# Nanobody recognition of TeaD

The target is the TRAP-T-associated universal stress protein TeaD from Burkholderiales.

Target sequence: MYHRILVPIDGSPTSLRGLDEAIRLAGLMGSVLRLIHVVDELKYVTGFESLSSPDLLPLMEEAGEQILQQGRERAERAGIRTETLLFTSLAGRLCDLVAEQANAWNADLIVIGTHGRRGVGRVLLGSGAEQILRLAPVPVLLVRAPSGEEEAGVQARVDITTT

Starting nanobody, numbered sequentially rather than by an antibody scheme: QLQLVESGGGLVQAGGSLRLSCTASGFTGLMGWFRQGPGKEREFVASIDVSSGKTYYADSVKGRFTISRDNAKNTLYLQMNSLKSEDTAVYYCATTTFWTKDPSKPDVYAYWGKGTRVTVSS

A model of the two together, with the target as the first chain:
Amino acid sequence: MYHRILVPIDGSPTSLRGLDEAIRLAGLMGSVLRLIHVVDELKYVTGFESLSSPDLLPLMEEAGEQILQQGRERAERAGIRTETLLFTSLAGRLCDLVAEQANAWNADLIVIGTHGRRGVGRVLLGSGAEQILRLAPVPVLLVRAPSGEEEAGVQARVDITTT
Amino acid sequence: QLQLVESGGGLVQAGGSLRLSCTASGFTGLMGWFRQGPGKEREFVASIDVSSGKTYYADSVKGRFTISRDNAKNTLYLQMNSLKSEDTAVYYCATTTFWTKDPSKPDVYAYWGKGTRVTVSS
């Protein structure tokens, strides 16, 4: 039984499909969720629109809090006990955060959504999901985002790995 | 791999002062102090963010305790003044490589020291 499910989210439809599956599992097993999001400070600083603004980090953090709040509301609407944490890092990778948090919070399952580039079909596992799988200290449930017409009978293709 | 070593604990009279130290091979994110009194759960004391220097304190220690760091020595400090008997606890140094706005939860921190005991006698 999985009791503590760690769910990285970024606000994308793909990540929200991962969250939905985690919510479904938590309903079946009485699990608690922790939703995490990381603001990559370096990614925003090196973007075309980001040229050294002292106020940019608070805006990015506020956007991340909104992503987490929306995920929390989604889970709580389904009756699932949910915690949220926002993390900020200059150069940290999501896979490192996920591994650290799985250990620190004693997660027993990680659930992540997977996607192809910009909504196209899934040919290969994305580099982020692959890195999470390589570093994860607990089982990982990979959830592929379904198409719109598949929502009524959502059936995520599930690849569970453990070491 | 990352090891945290606390020092500076001991016996002190109420109203006294004590300075705790914590050394590590490196601090990159959030560093904090927690404590566990007899028969109690581990509770937050103070934390500091490496990059911004922003500090956070539990209400019970605000104004009496000061968290600080020495970057050159990779050392985290907790200056404890006006000590009370309720400050008696094992004090733990903790860190994680990422910063978060919610530094008071112990389960945010990935790495922990073994603790140093502080006893405040009346």
């Amino acid at each position: 039984m999985y009791h503590r499910i760690l769910v990285p989210i970024d606000g994308s439809p793909t990540s929200l499909r991962g969250l939905d599956e985690a919510i479904r599992l938590a309903g079946l097993m009485g699990s608690v969720l922790r939703l995490i999001h990381v603001v990559d400070e370096l990614k925003y600083v090196t973007g075309f629109e980001s040229l050294s603004s002292p106020d940019l980090l608070p805006l990015m953090e506020e956007a991340g809090e909104q992503i987490l709040q929306q995920g929390r509301e989604r889970a709580e609407r389904a009756g699932i006990r949910t915690e949220t944490l926002l993390f900020t890092s200059l150069a940290g990778r999501l896979c490192d955060l996920v591994a650290e948090q799985a250990n620190a919070w004693n997660a027993d399952l990680i659930v992540i959504g997977t996607h192809g580039r910009r909504g196209v079909g899934r040919v290969l596992l994305g580099s982020g999901a692959e890195q999470i799988l390589r570093l994860a200290p607990v089982p990982v449930l990979l959830v592929r985002a379904p198409s719109g017409e598949e929502e009524a009978g959502v059936q995520a293709r599930v690849d569970i790995t453990t070491t | 791999q990352l090891q945290l070593v606390e020092s500076g604990g001991g016996l002190v009279q109420a109203g006294g002062s004590l300075r705790l130290s914590c050394t590590a091979s490196g601090f990159t994110g959030l560093m904090g102090w927690f404590r566990q009194g007899p028969g109690k759960e581990r509770e937050f004391v103070a934390s500091i963010d490496v990059s911004s220097g922003k500090t956070y304190y539990a209400d019970s220690v605000k104004g009496r305790f000061t968290i600080s760091r020495d970057n050159a020595k990779n050392t985290l400090y907790l200056q404890m003044n006006s000590l009370k008997s309720e400050d008696t606890a094992v004090y733990y140094c903790a860190t994680t490589t990422f910063w978060t706005k919610d530094p008071s939860k112990p389960d945010v921190y990935a790495y922990w020291g073994k603790g140093t005991r502080v006893t405040v006698s009346s």

All structures and changes in binding described here are computational predictions, not experimental observations.

## 1. T96Y/V108L

In the starting binder, T96 hydrogen-bonds to target E100, while V108 rests against target L85 and F87 and makes a backbone hydrogen bond to target Q101. With both side chains enlarged, the modelled interaction gets much weaker. The variant cannot be placed reliably on the target. Crowding is plausible, but neither swap can be singled out.

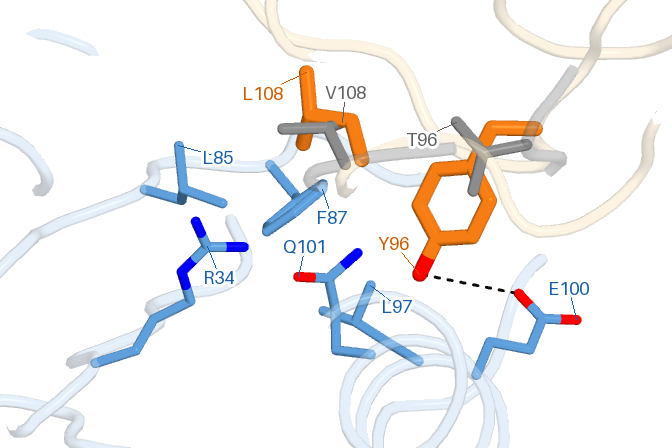
T96Y/V108L near target L85, F87, E100 and Q101, with old side chains gray, new ones orange and target residues blue. Dashes in these pictures mark polar contacts in a single prediction; the text goes by what most predictions agree on, which may be fewer bonds.

## 2. P103V/A110P

Binder P103 has no lasting contact with the target, and A110 lies against target E100. This pair makes the modelled interaction much stronger, and both swaps are carried forward.

V103 also makes no lasting contact, whereas P110 touches target A104 as well as E100. Binder Y111 gains a hydrogen bond to target E100 as binder T96 loses its own. Proline may stiffen the loop while covering more of the target helix, although the two swaps' contributions are not separated.

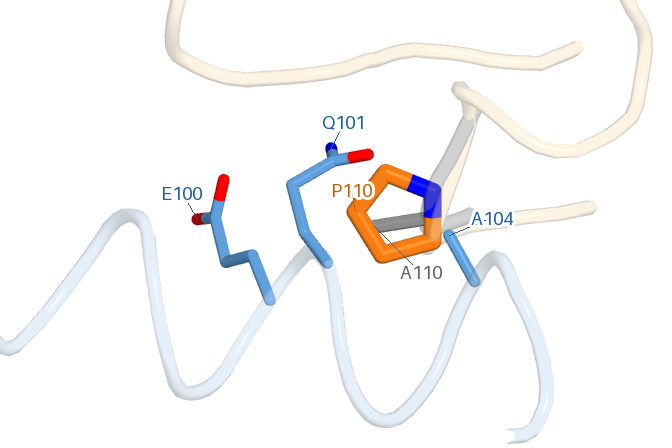
A110P beside target E100, Q101 and A104.

## 3. V108N

In the best design so far, V108 touches target L85 and bonds through its backbone to target Q101. Asparagine leaves the modelled interaction far weaker, with no dependable binding geometry. A polar amide is probably a poor partner for the target's leucine.

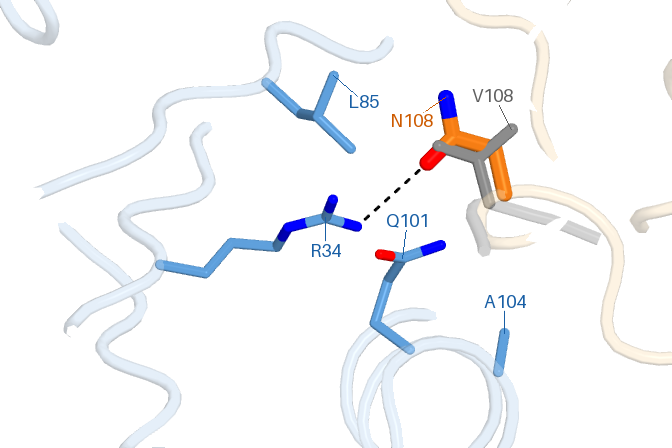
V108N with target R34, L85, Q101 and A104.

## 4. Y109V

Binder Y109 only grazes target A104. When it becomes valine, the modelled interaction weakens sharply and the binder's placement is uncertain. So small a contact does not explain the loss; the tyrosine may instead support the shape of the binding loop.

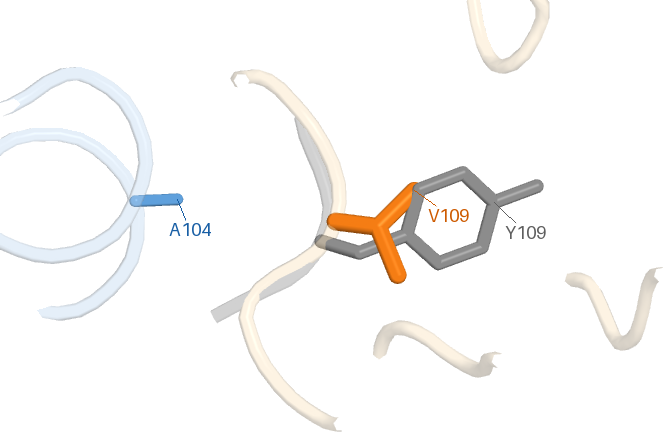
Y109V next to target A104.

## 5. T100F

Binder T100 hydrogen-bonds to the backbone of target L86 and leans on target F87. The modelled interaction is weaker with phenylalanine here.

The ring still touches F87 but cannot form the hydrogen bond. Binder K101 also loses a salt bridge to target E65, and binder D102 loses contact with target L85. Threonine probably suits this strand because it offers both a hydroxyl and a small nonpolar surface.

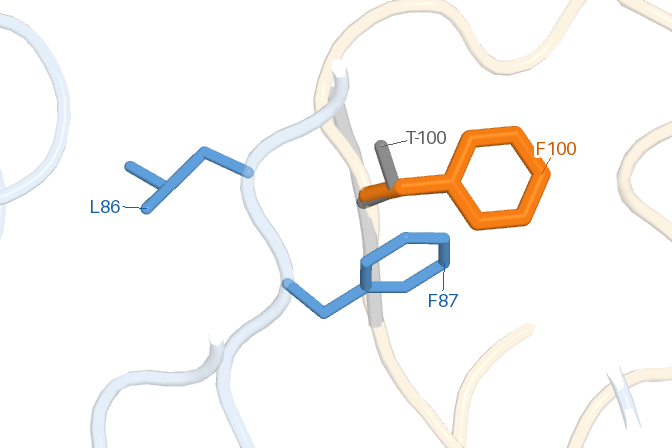
T100F alongside target L86 and F87.

## 6. P110N/Y111H

Binder P110 sits against target E100 and A104, and Y111 both touches and hydrogen-bonds to that glutamate. Replacing the two gives a much weaker modelled interaction. No trustworthy arrangement of the complex emerges, so the cause could be the loss of proline's rigidity, tyrosine's reach, or both.

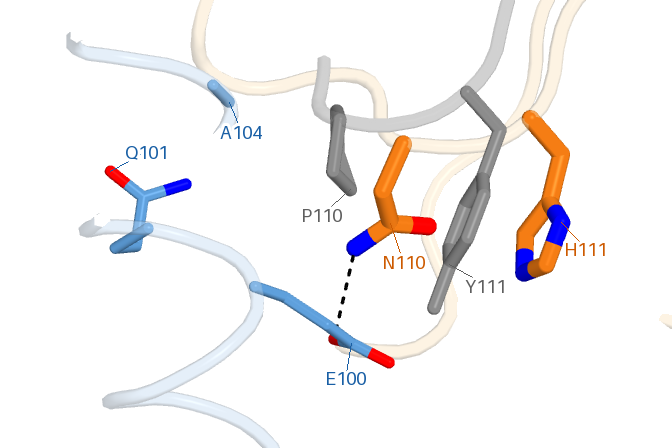
P110N/Y111H with target E100, Q101 and A104.

## 7. P110V

This variant changes only binder P110, which contacts target E100 and A104. The modelled interaction becomes far weaker.

Valine keeps the E100 contact but not the one with A104. Among other shifts, binder D107 moves its backbone hydrogen bond from target R34 to Q101 and leaves target W105. Since valine is similar in size and also nonpolar, proline's constraint on the backbone is probably what matters.

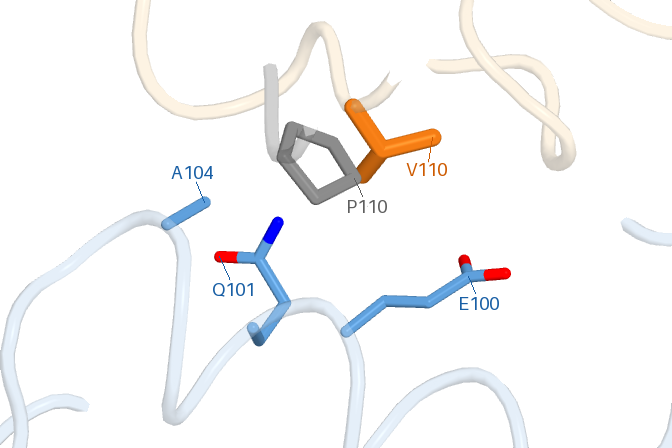
P110V near target E100, Q101 and A104.

## 8. W99F

Binder W99 pairs with target T88 through a hydrogen bond between their backbones. Phenylalanine strengthens the modelled interaction, and W99F joins P103V/A110P in the best design so far.

The backbone pairing persists. Binder T96 regains its hydrogen bond to target E100, while binder K101 loses its salt bridge to target E65. The smaller ring may let the loop settle more comfortably, though its own contacts do not account for the gain.

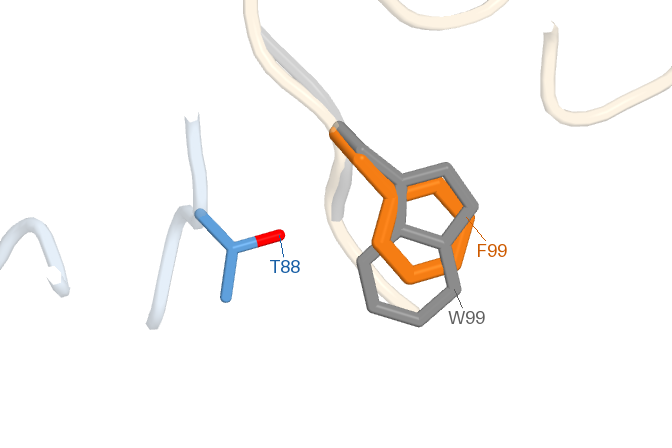
W99F beside target T88.

## 9. F99Y

The swap adds a hydroxyl to binder F99, whose backbone bonds to that of target T88. The modelled interaction is essentially unchanged, and phenylalanine stays. Tyrosine makes the same backbone bond, and its hydroxyl appears to find no partner on the target.

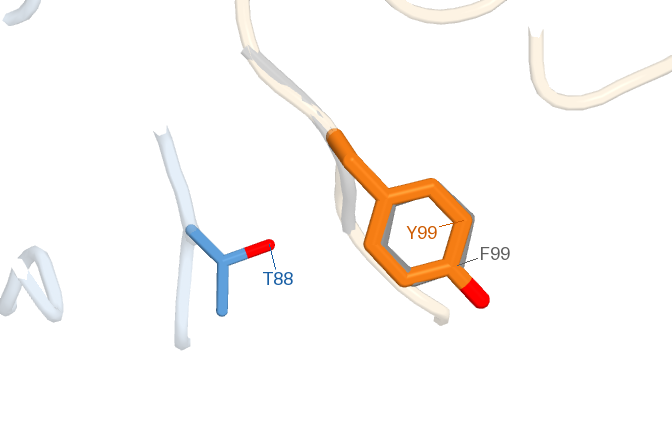
F99Y beside target T88.

## 10. F98L/D107Q

Binder F98 nestles among target V38, F87, S89, G92, D96, L97 and E100. Binder D107 forms a salt bridge and a backbone hydrogen bond with target R34 and touches target W105. Together, the swaps greatly weaken the modelled interaction.

The complex has no reliable predicted structure. Shrinking a hydrophobic anchor and removing the charge opposite an arginine could each be costly, but this variant cannot apportion the loss.

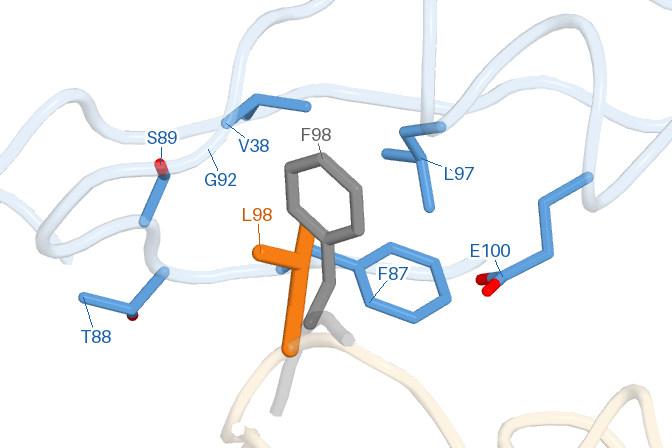
The F98L swap among target V38, F87, S89, G92, L97 and E100.

## 11. T100F

This swap returns, now alongside F99 in the binder. T100 still bonds to the backbone of target L86 and touches target F87. Again the modelled interaction gets weaker.

Phenylalanine keeps only the F87 contact, and binder D102 again leaves target L85. Binder K105 gains a salt bridge to target E83 and a contact with L85, without making up the difference. A loss on both backgrounds suggests that the threonine's hydrogen bond is worth keeping.

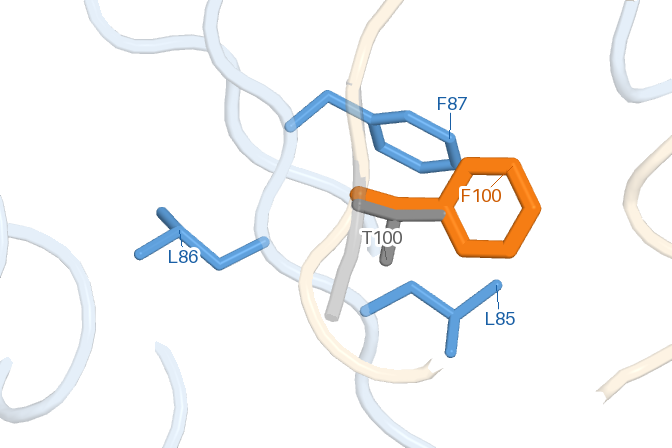
T100F with target L85, L86 and F87.

## 12. V108H

Histidine replaces binder V108, which meets target L85 with its side chain and target Q101 with its backbone. The result is a much weaker modelled interaction.

Both local contacts survive, but binder T97 loses its backbone hydrogen bond to target E100 and binder D102 parts from L85. Binder K105 moves away from the like-charged target R34, which is evidently not enough to compensate. As with asparagine, a more polar residue seems to fit poorly, and the larger ring may displace the loop.

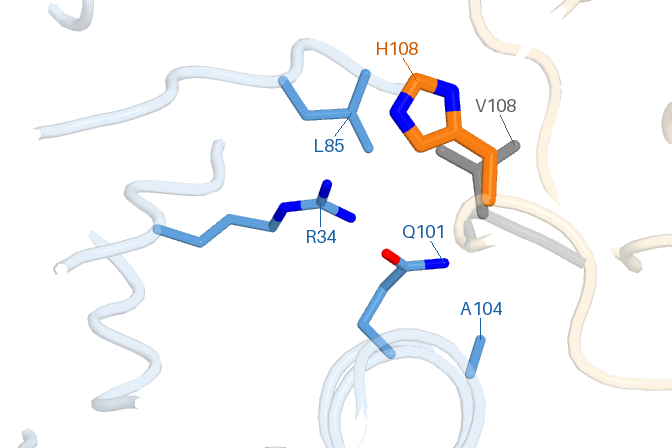
V108H with target R34, L85, Q101 and A104.

## 13. F98L

Binder F98, seated in the pocket that runs from target V38 and F87 to L97 and E100, is now changed alone. The modelled interaction weakens greatly.

Leucine reaches only target F87, S89 and L97. The hydrogen bonds from binder T96 and the T97 backbone to target E100 also disappear. The aromatic ring probably both fills the pocket and positions its neighbours. This swap is damaging without D107Q, whose own effect remains unknown.

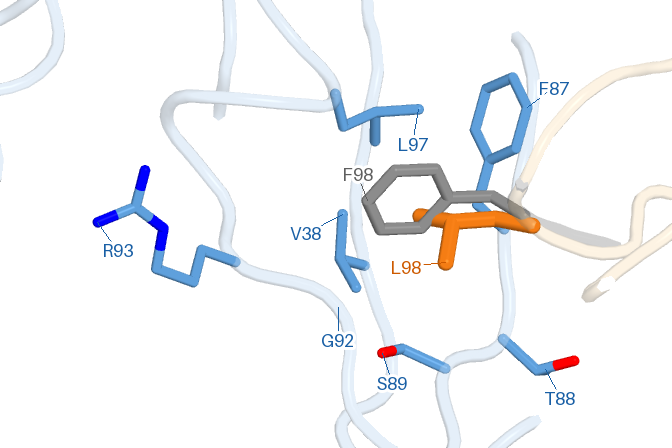
F98L among target V38, F87, S89, G92 and L97.

## 14. P110W

Tryptophan takes the place of binder P110, next to target E100 and A104. A far weaker modelled interaction follows.

W110 touches target L97 and E100, and binder D107 and V108 pick up contacts. However, binder T96 and T97 lose their hydrogen bonds to E100. The bulky ring, lacking proline's constraint, seems to rearrange the loop at the expense of the bonds around this glutamate.

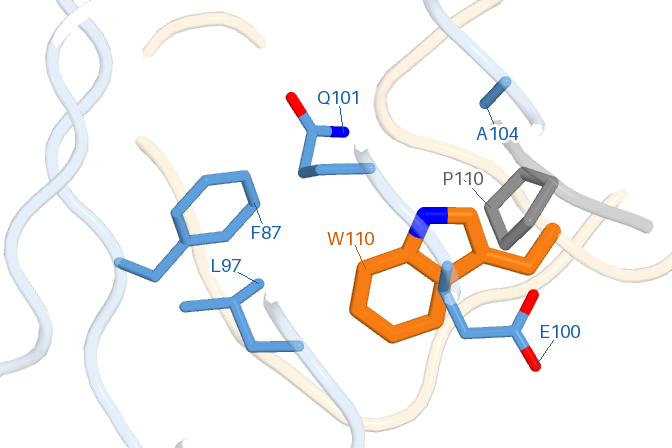
P110W with target F87, L97, E100, Q101 and A104.

## 15. T96P/F99Y

Binder T96 hydrogen-bonds to target E100, and F99 pairs with the backbone of target T88. With both swapped, the modelled interaction is much weaker.

Y99 keeps the pairing, but P96 scarcely reaches E100, and binder T97 loses its backbone bond and close fit to that residue. Because F99Y alone is neutral, proline is the likely cause, perhaps by distorting the backbone leading into T97.

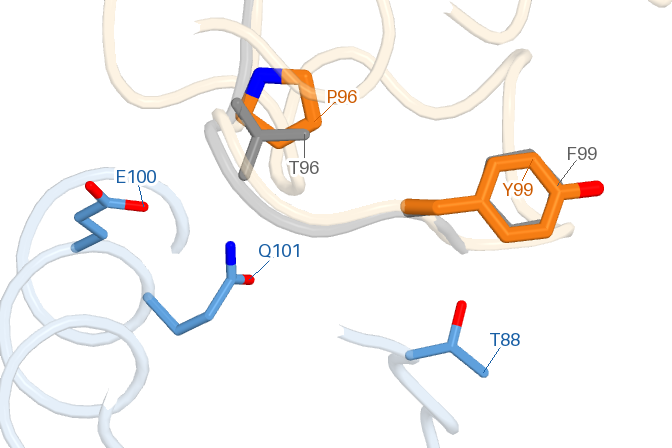
T96P/F99Y near target T88, E100 and Q101.

## 16. T96L

Here leucine replaces binder T96, a hydrogen-bond partner of target E100. The modelled interaction gets stronger, making this the best design so far.

L96 gives up the hydrogen bond and lies against target F87, while binder T97 keeps its hold on E100. Covering an aromatic surface probably repays more than a polar bond that must compete with water. This also suggests that the lost bond at position 96 is not the main problem with proline.

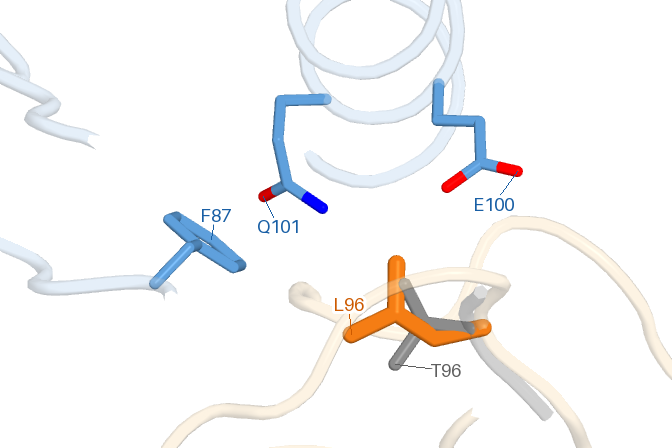
T96L with target F87, E100 and Q101.

## 17. T97F

Binder T97 fits against target E100 and hydrogen-bonds to it through both backbone and side chain. Phenylalanine makes the modelled interaction weaker, so threonine is retained. The ring still touches E100, but both bonds are gone, and nonpolar contact is probably a poor substitute beside a carboxylate.

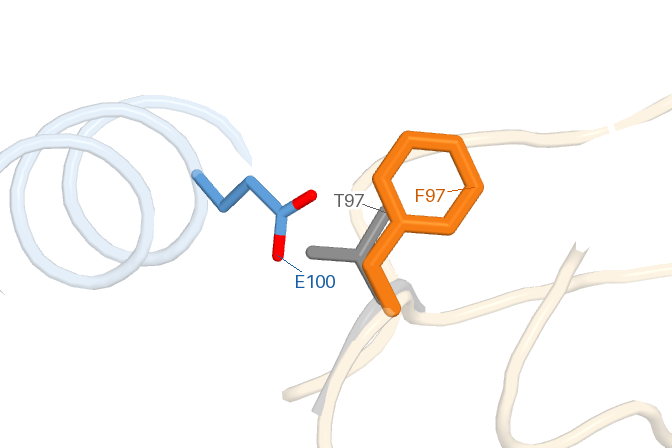
T97F next to target E100.

## The resulting design

The best design overall is variant 16, which carries T96L/W99F/P103V/A110P. Its modelled interaction is much stronger than that of the starting nanobody, and its interface is predicted with confidence.

Final sequence: QLQLVESGGGLVQAGGSLRLSCTASGFTGLMGWFRQGPGKEREFVASIDVSSGKTYYADSVKGRFTISRDNAKNTLYLQMNSLKSEDTAVYYCATLTFFTKDVSKPDVYPYWGKGTRVTVSS

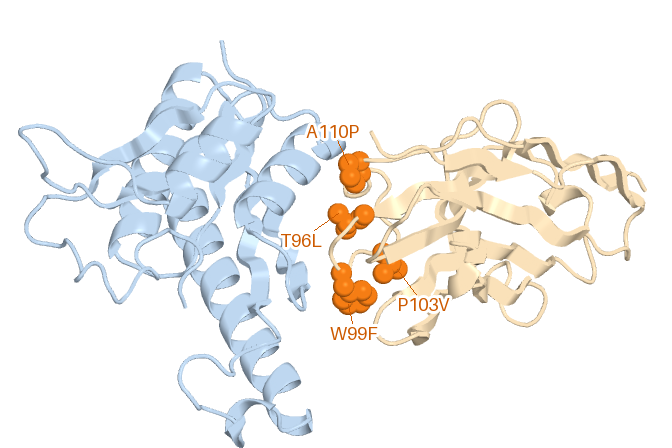
The final complex, with the target pale blue, the binder pale orange and side chains that differ from the start shown as orange spheres.

## What TeaD wants from a binder

The predictions favor well-fitted hydrophobic side chains around target L85, F87 and L97. Binder position 98 prefers phenylalanine to leucine in the pocket, position 96 benefits from leucine against target F87, and position 108 does best with compact valine against target L85.

They also favor small hydrogen-bonding residues beside this core: threonine at binder 97 for target E100, and at binder 100 for the backbone of target L86. Binder position 99 pairs with target T88 through its backbone, with phenylalanine preferred to tryptophan and tyrosine about as good as phenylalanine. Binder D107 supplies a negative charge opposite target R34, though it is never changed alone. Against the target helix at E100 and A104, proline is favored at binder 110, with tyrosine kept at 109.

The changes to avoid in the binder, according to these predictions, are phenylalanine in place of T97 or T100, polar or bulky residues at 108, proline at 96, shrinking F98 or Y109, and replacing P110. Added contacts tend not to help when the rest of the loop loses its fit.